The binder covers a loop and the adjoining helix on its target, a GNAT family protein from an unclassified Curtobacterium.

Target sequence: MSAPRWGRLPGGLRDLTAADGVAIAAAYRDDEICRWLPVPRGLPPEAYGAWADEAAALRASGDGLRLAIEWAGGLAGSIEVRRVDRRARSCELSYWSVPGRRRTGGTAAAVRTLADHLVTSAEFRRVELRIAPGNAASLALARRAGFVPEGTLRRAGFLGDGSVVDLTVWSRTDRDVGR

Starting minibinder, 75 residues: MRKVKPVVAQDDDGNLWLLVGIEFIKLGLIDMAFKNPVTIEDLEEALRKAEEAGNEEAVRALREAIEQAKELERR

Here is the predicted structure of the unmutated complex.
Amino acid sequence: MSAPRWGRLPGGLRDLTAADGVAIAAAYRDDEICRWLPVPRGLPPEAYGAWADEAAALRASGDGLRLAIEWAGGLAGSIEVRRVDRRARSCELSYWSVPGRRRTGGTAAAVRTLADHLVTSAEFRRVELRIAPGNAASLALARRAGFVPEGTLRRAGFLGDGSVVDLTVWSRTDRDVGR
Amino acid sequence: MRKVKPVVAQDDDGNLWLLVGIEFIKLGLIDMAFKNPVTIEDLEEALRKAEEAGNEEAVRALREAIEQAKELERR
């Protein structure tokens, strides 16, 4: 019997599904999301739905997560878990909030809750964020979610316009639980 | 191994994106989250690599992705 690699997902987080495709399409037309994340802009909603619908298979494989942040029965944002290293037991989070929900604190709370879940119930040692230095909102989120800055990866990232940027590295680890 | 089901889509600027097929990520051929868009040439290079590796499912899936990409470019 395979034990769940992720454990039970925290409340308010679920796999994306095809039904989220319309909301994802709308989010990926937002200038702020597209500025900081190198995501495809303007695909048909059904293409985003097909991509979203692989979330359950991704979770079952252990290679990552594609999660909806739910609020009031709708999609408030998303968290992706990627760069899963099974030997090091580390991963990276990427996230966004729908327009109108950005400064509510809900995404920071979801990111913190997921990171803490990963380093406890899912037995990860380390969860990372990689954030462009100019992305003040995401830097503030990292601090609020209790992540620790560790340095800068030079020329490691791409913005939505294709420009190459540095990425600051932030972590939350199994040693941070209960802080 | 799960059967790979590729989805190729075109954005507002005409760029092609390979959106699905988590097995492509596992093979290291294409990172859909961050390295799209793709060209037909990119897909054909990935196909040659899959052929050299003897990965029959990747070959099948990449041929399907190339067909989708060509269909979109004809429109």

All structures here are predicted, and each binding outcome is computed from their interfaces rather than measured. Mutations are always in the binder. Each mutant is built on and compared with the working design, the best so far, initially the starting sequence.

Q: Binder Asp11 grazes the target loop, Asp12 forms a salt bridge with target Arg29, and Leu19, on strand 2, rests against target Leu43, Ala47 and Trp51. Do D11P, D12P and L19F reduce binding?

A: Yes, predicted binding falls sharply, and no reliable pose emerges. Proline cannot keep the salt bridge, and phenylalanine may crowd the hydrophobic patch.

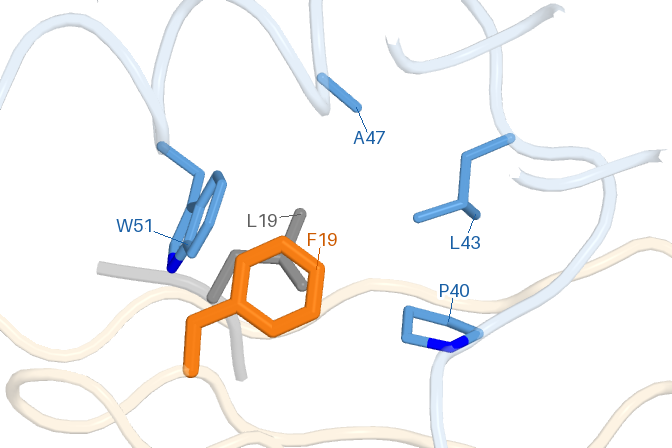
L19F, with the old side chain gray, the new one orange, and target Leu43, Ala47 and Trp51 blue. Throughout, dashed lines are the polar contacts of just the one model drawn; the text follows the consensus of the predictions, so the two can differ.

Q: Binder Ile22 sits in a loop against target Leu58. Would I22N with D11L tighten or loosen the grip?

A: Loosen it greatly, the prediction says. The binder's placement becomes uncertain, so contacts cannot show which mutation is responsible.

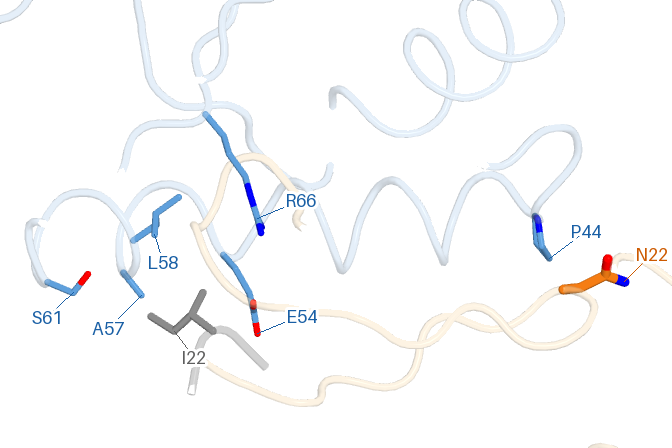
I22N, overlaid on the working design's pose, near target Glu54, Leu58 and Arg66.

Q: Binder Gln10, on strand 1, brushes the target loop, while Ala33 makes no lasting contact. Suppose Q10L and A33P are introduced with L19V at the hydrophobic patch. What happens to binding?

A: It is predicted to weaken. The binder shifts, and its Ile22 gains backbone hydrogen bonds with target Trp51 and Arg66, but Val19 reaches only Trp51. Valine may be too short to span the patch.

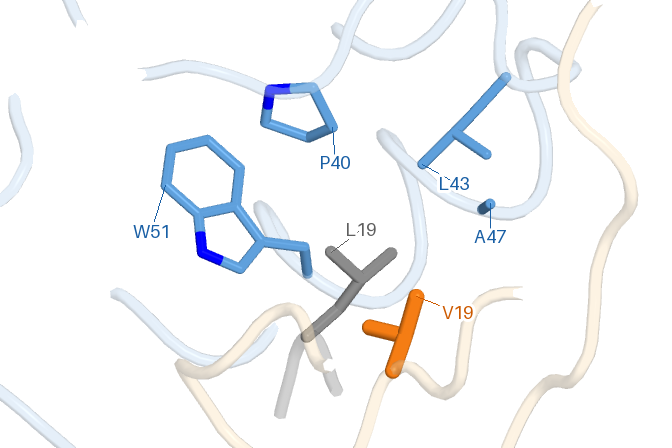
L19V beside target Leu43, Ala47 and Trp51.

Q: Binder Trp17 lies against target Pro40 and Leu43, sharing the latter with binder Leu19. Compare the W17S, L19Y mutant with the working design: which binds more tightly?

A: The working design, by a wide predicted margin. The mutant has no dependable pose, perhaps because serine loses tryptophan's broad surface and tyrosine fits the patch poorly.

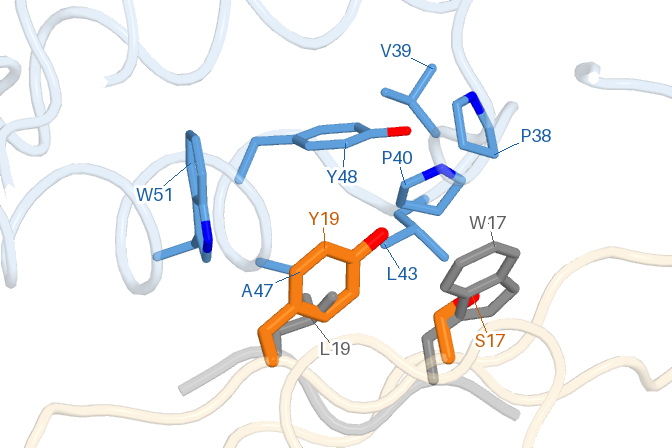
L19Y and W17S, overlaid on the working design's pose, near target Pro40, Leu43 and Trp51.

Q: Binder Pro6 has no stable partner, Gln10 skims the target loop, and loop residue Phe34 grazes target Pro38. Do P6V, Q10R and F34L reduce binding?

A: Yes, modelled binding drops. Yet binder Leu34 now meets target Trp51, and binder Lys5 forms a salt bridge with target Glu54. These gains leave the loss unexplained.

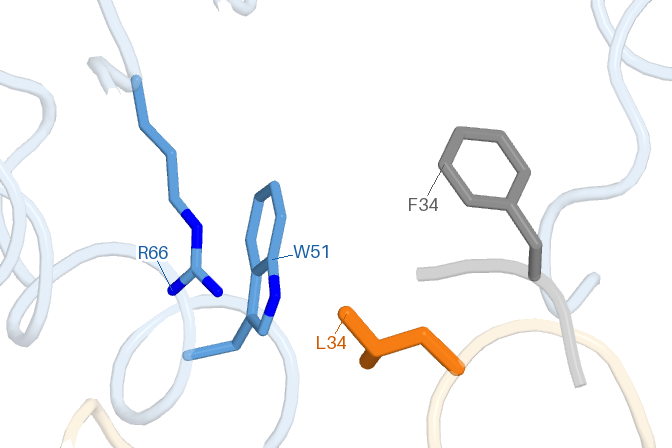
F34L near target Trp51 and Arg66, with the old binder overlaid on the new pose.

Q: Binder Lys26, on strand 3, lightly contacts target Ser61 and Asp63. Would K26N, with D11K by the target loop and L19I at the patch, tighten or loosen the grip?

A: Loosen it severely, as modelled, leaving no trustworthy pose. Binder Lys11 might repel target Arg41, and isoleucine branches differently from leucine.

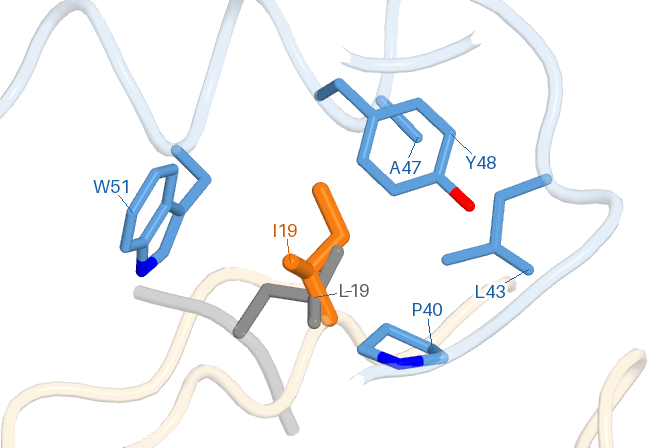
L19I beside target Leu43, Ala47 and Trp51.

Q: Suppose L19D and F34Y replace the leucine on the patch and the phenylalanine near target Pro38. What happens to binding?

A: It is expected to weaken greatly, with no clear binding position. Burying aspartate's charge among hydrophobic residues is a plausible cause.

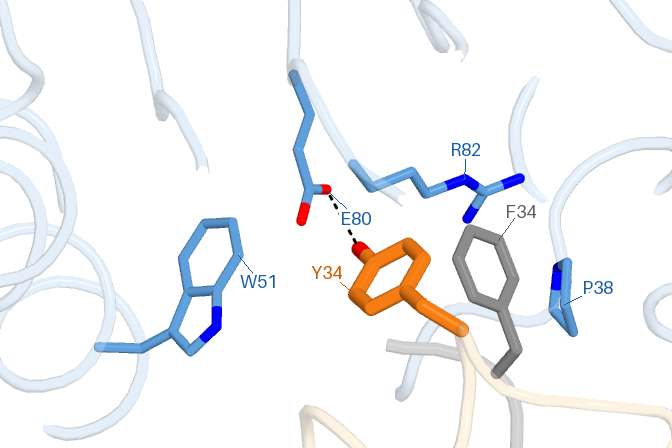
F34Y near target Pro38, Trp51 and Arg82.

Q: Binder Val7 grazes target Ala50, Gln10 brushes the target loop, and Ile22 leans on target Leu58. Which binds more tightly, the V7M, Q10K, I22Y mutant or the working design?

A: The working design is predicted to. In a shifted pose, binder Tyr22 meets target Ala57 instead, and Met7 has no lasting contact. The bulkier ring may displace the binder.

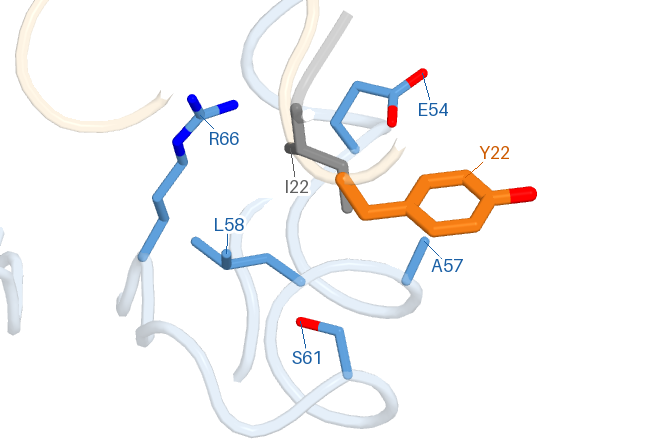
I22Y beside target Glu54, Ala57 and Leu58.

Q: Binder Ala9, on strand 1, shares target Leu43 with binder Leu19, while Phe34 skims target Pro38. Do A9G, L19I and F34Y reduce binding?

A: Yes, computed binding falls steeply, and the pose is unresolved. Glycine removes a contacting methyl group and may loosen the strand, compounding any misfit of isoleucine.

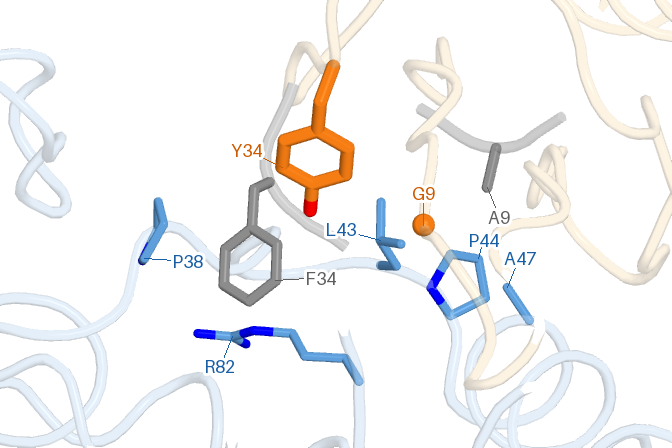
F34Y and A9G, overlaid on the working design's pose, near target Pro38, Leu43 and Pro44.

Q: Binder Gln10 and Asp11 skirt the target loop that binder Trp17 presses against. Would Q10K, D11W and W17I tighten or loosen the grip?

A: A much looser grip is predicted, without a convincing pose. A tryptophan at binder position 11 apparently cannot replace the one lost at 17.

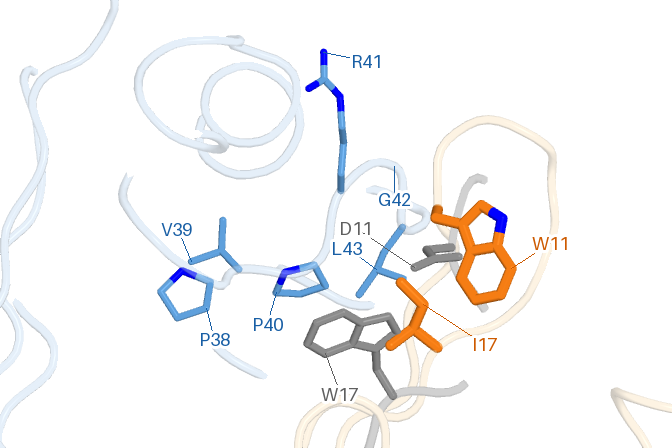
D11W and W17I, overlaid on the working design's pose, near target Pro40, Arg41 and Leu43.

Q: Binder Asp12 pairs with target Arg29, Gly21 makes a backbone hydrogen bond to target Glu54, and Ile22 touches target Leu58. Suppose D12W, G21Y and I22Y are introduced. What happens to binding?

A: Predicted binding weakens drastically, and no placement is reliable. Tryptophan forfeits the salt bridge, and the large rings may overcrowd these binder loops.

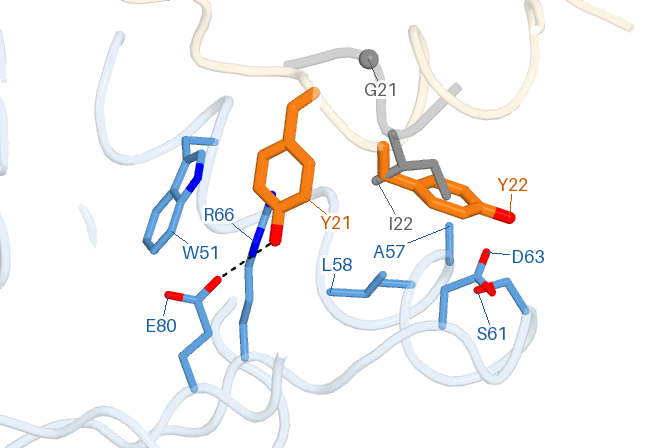
I22Y and G21Y near target Trp51, Leu58 and Arg66.

Q: Binder Ala9 and Ile22 rest on target Leu43 and Leu58, respectively. Compare the A9Y, I22D mutant with the working design: which binds more tightly?

A: The mutant, by a wide predicted margin, and it becomes the working design. The pose shifts, laying binder Tyr9 against target Pro44, Glu46 and Ala47. Binder Asp22 forms a salt bridge with target Arg66, makes backbone hydrogen bonds to it and target Trp51, and touches target Glu54. Binder Asp12 adds a backbone hydrogen bond with target Gly42, while binder Leu19 trades target Ala47 for Ala50. Broader aromatic packing and a charge pair, which asparagine and tyrosine could not supply at 22, probably help, though neither mutation is tested alone.

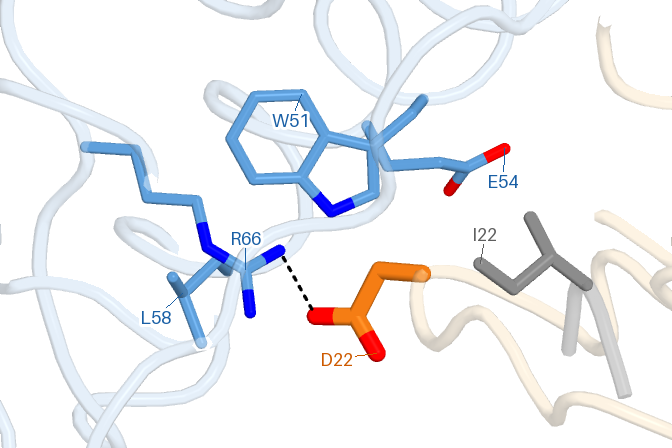
I22D near target Trp51, Glu54 and Arg66, with the old binder overlaid on the new pose.

Q: Binder Gln10 still brushes the target loop, while Glu45 and Lys70, on the binder's helices, lack stable target contacts. Do Q10R, E45K and K70R reduce binding?

A: Yes, predicted binding declines. Despite some new packing, binder Asp12 loses its hydrogen bond with target Gly42, Tyr9 leaves target Glu46, and Trp17 leaves target Leu43. These losses may outweigh the gains.

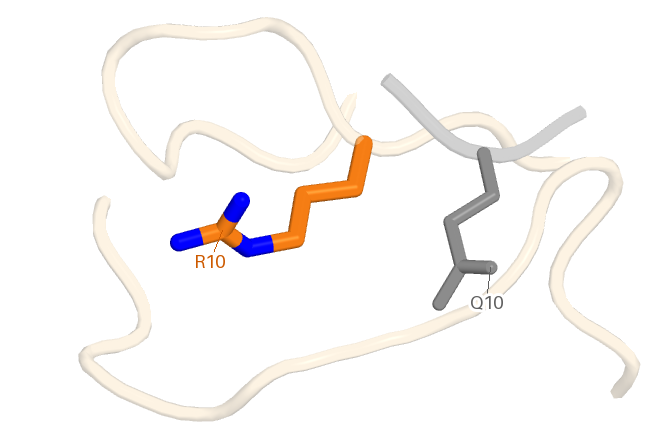
Q10R, with no target residue near enough to draw.

Q: Binder Arg2 forms a salt bridge with target Glu54, which binder Val4 grazes. Would R2H and V4I, with D11K by the target loop, tighten or loosen the grip?

A: Loosen it greatly, by prediction, with no credible pose. Mostly neutral histidine probably gives up the bridge, and lysine may again repel target Arg41.

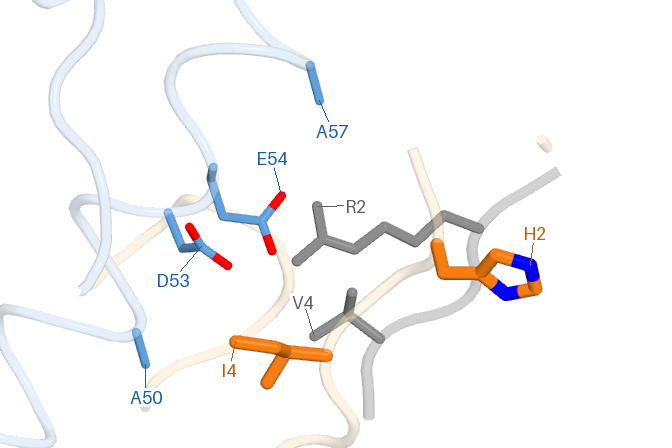
R2H and V4I, overlaid on the working design's pose, near target Asp53 and Glu54.

Q: Binder Arg2 pairs with target Glu54, Tyr9 covers the start of the target helix, and Leu19 meets target Ala50 and Trp51. Suppose R2M, Y9S and L19V are introduced. What happens to binding?

A: It is computed to weaken sharply, and the pose becomes uncertain. Removing a charge while shrinking both packing residues likely strips away too much interface.

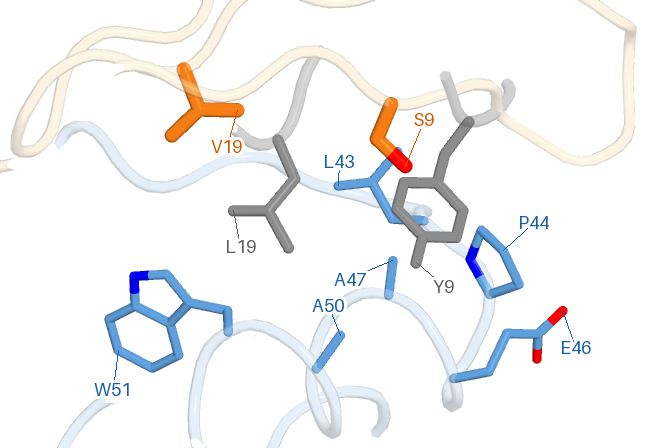
Y9S and L19V, overlaid on the working design's pose, near target Pro44, Ala47 and Trp51.

Q: Binder Asp11 only skims target Arg41, Gly42 and Leu43, and binder strand residues Pro6 and Glu23 make no lasting contact. Which binds more tightly, the P6V, D11N, E23M mutant or the working design?

A: The mutant is predicted to, and its mutations are kept. Binder Asn11 hydrogen-bonds to the backbone of target Arg41 and nestles against Gly42 and Leu43, while binder Val6 and Met23 stay unengaged. Asparagine's compact amide can donate a hydrogen bond where aspartate cannot, which may explain the gain, although its effect is not isolated.

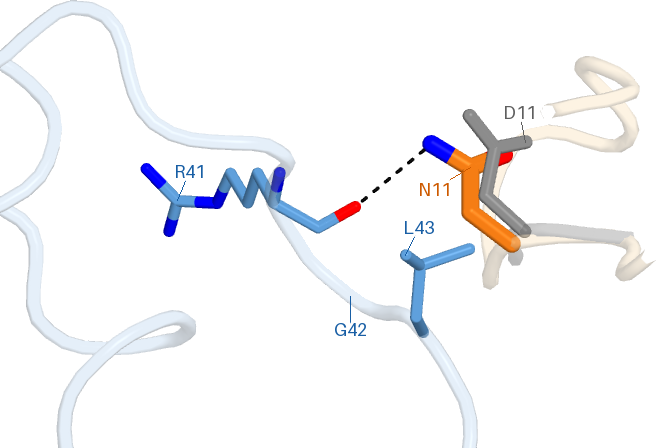
D11N beside target Arg41, Gly42 and Leu43.

The best design carries P6V, A9Y, D11N, I22D and E23M, and is predicted to bind far better than the start, with a confidently modelled interface.

Final sequence: MRKVKVVVYQNDDGNLWLLVGDMFIKLGLIDMAFKNPVTIEDLEEALRKAEEAGNEEAVRALREAIEQAKELERR

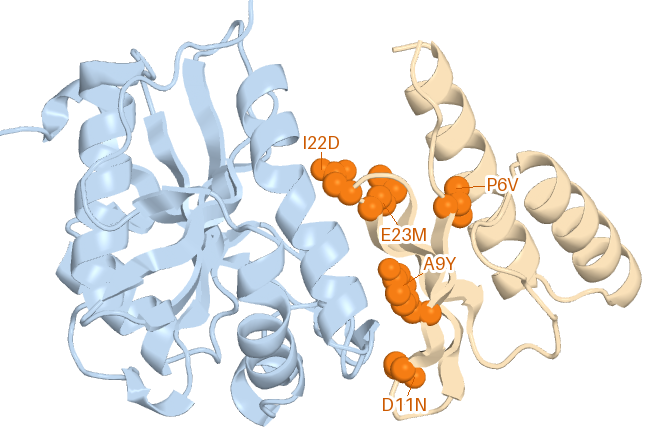
The final complex, with the target pale blue, the binder pale orange, and mutated side chains as orange spheres.

The predictions favor a hydrophobic centre: binder Trp17 on target Pro40 and Leu43, binder Leu19 on target Ala50 and Trp51, and binder Phe24, never mutated, spanning the target's loop and helix. Tyrosine at binder position 9 extends this cover. Around it, they favor short polar binder side chains: aspartates at 12 and 22 facing target Arg29 and Arg66, and asparagine at 11 reaching the target loop's backbone.

They disfavor replacing binder Gln10, Asp12, Trp17 or Leu19, and placing proline, leucine, lysine or tryptophan at 11. Every such mutant loses predicted binding, though each carries other mutations that may share the blame.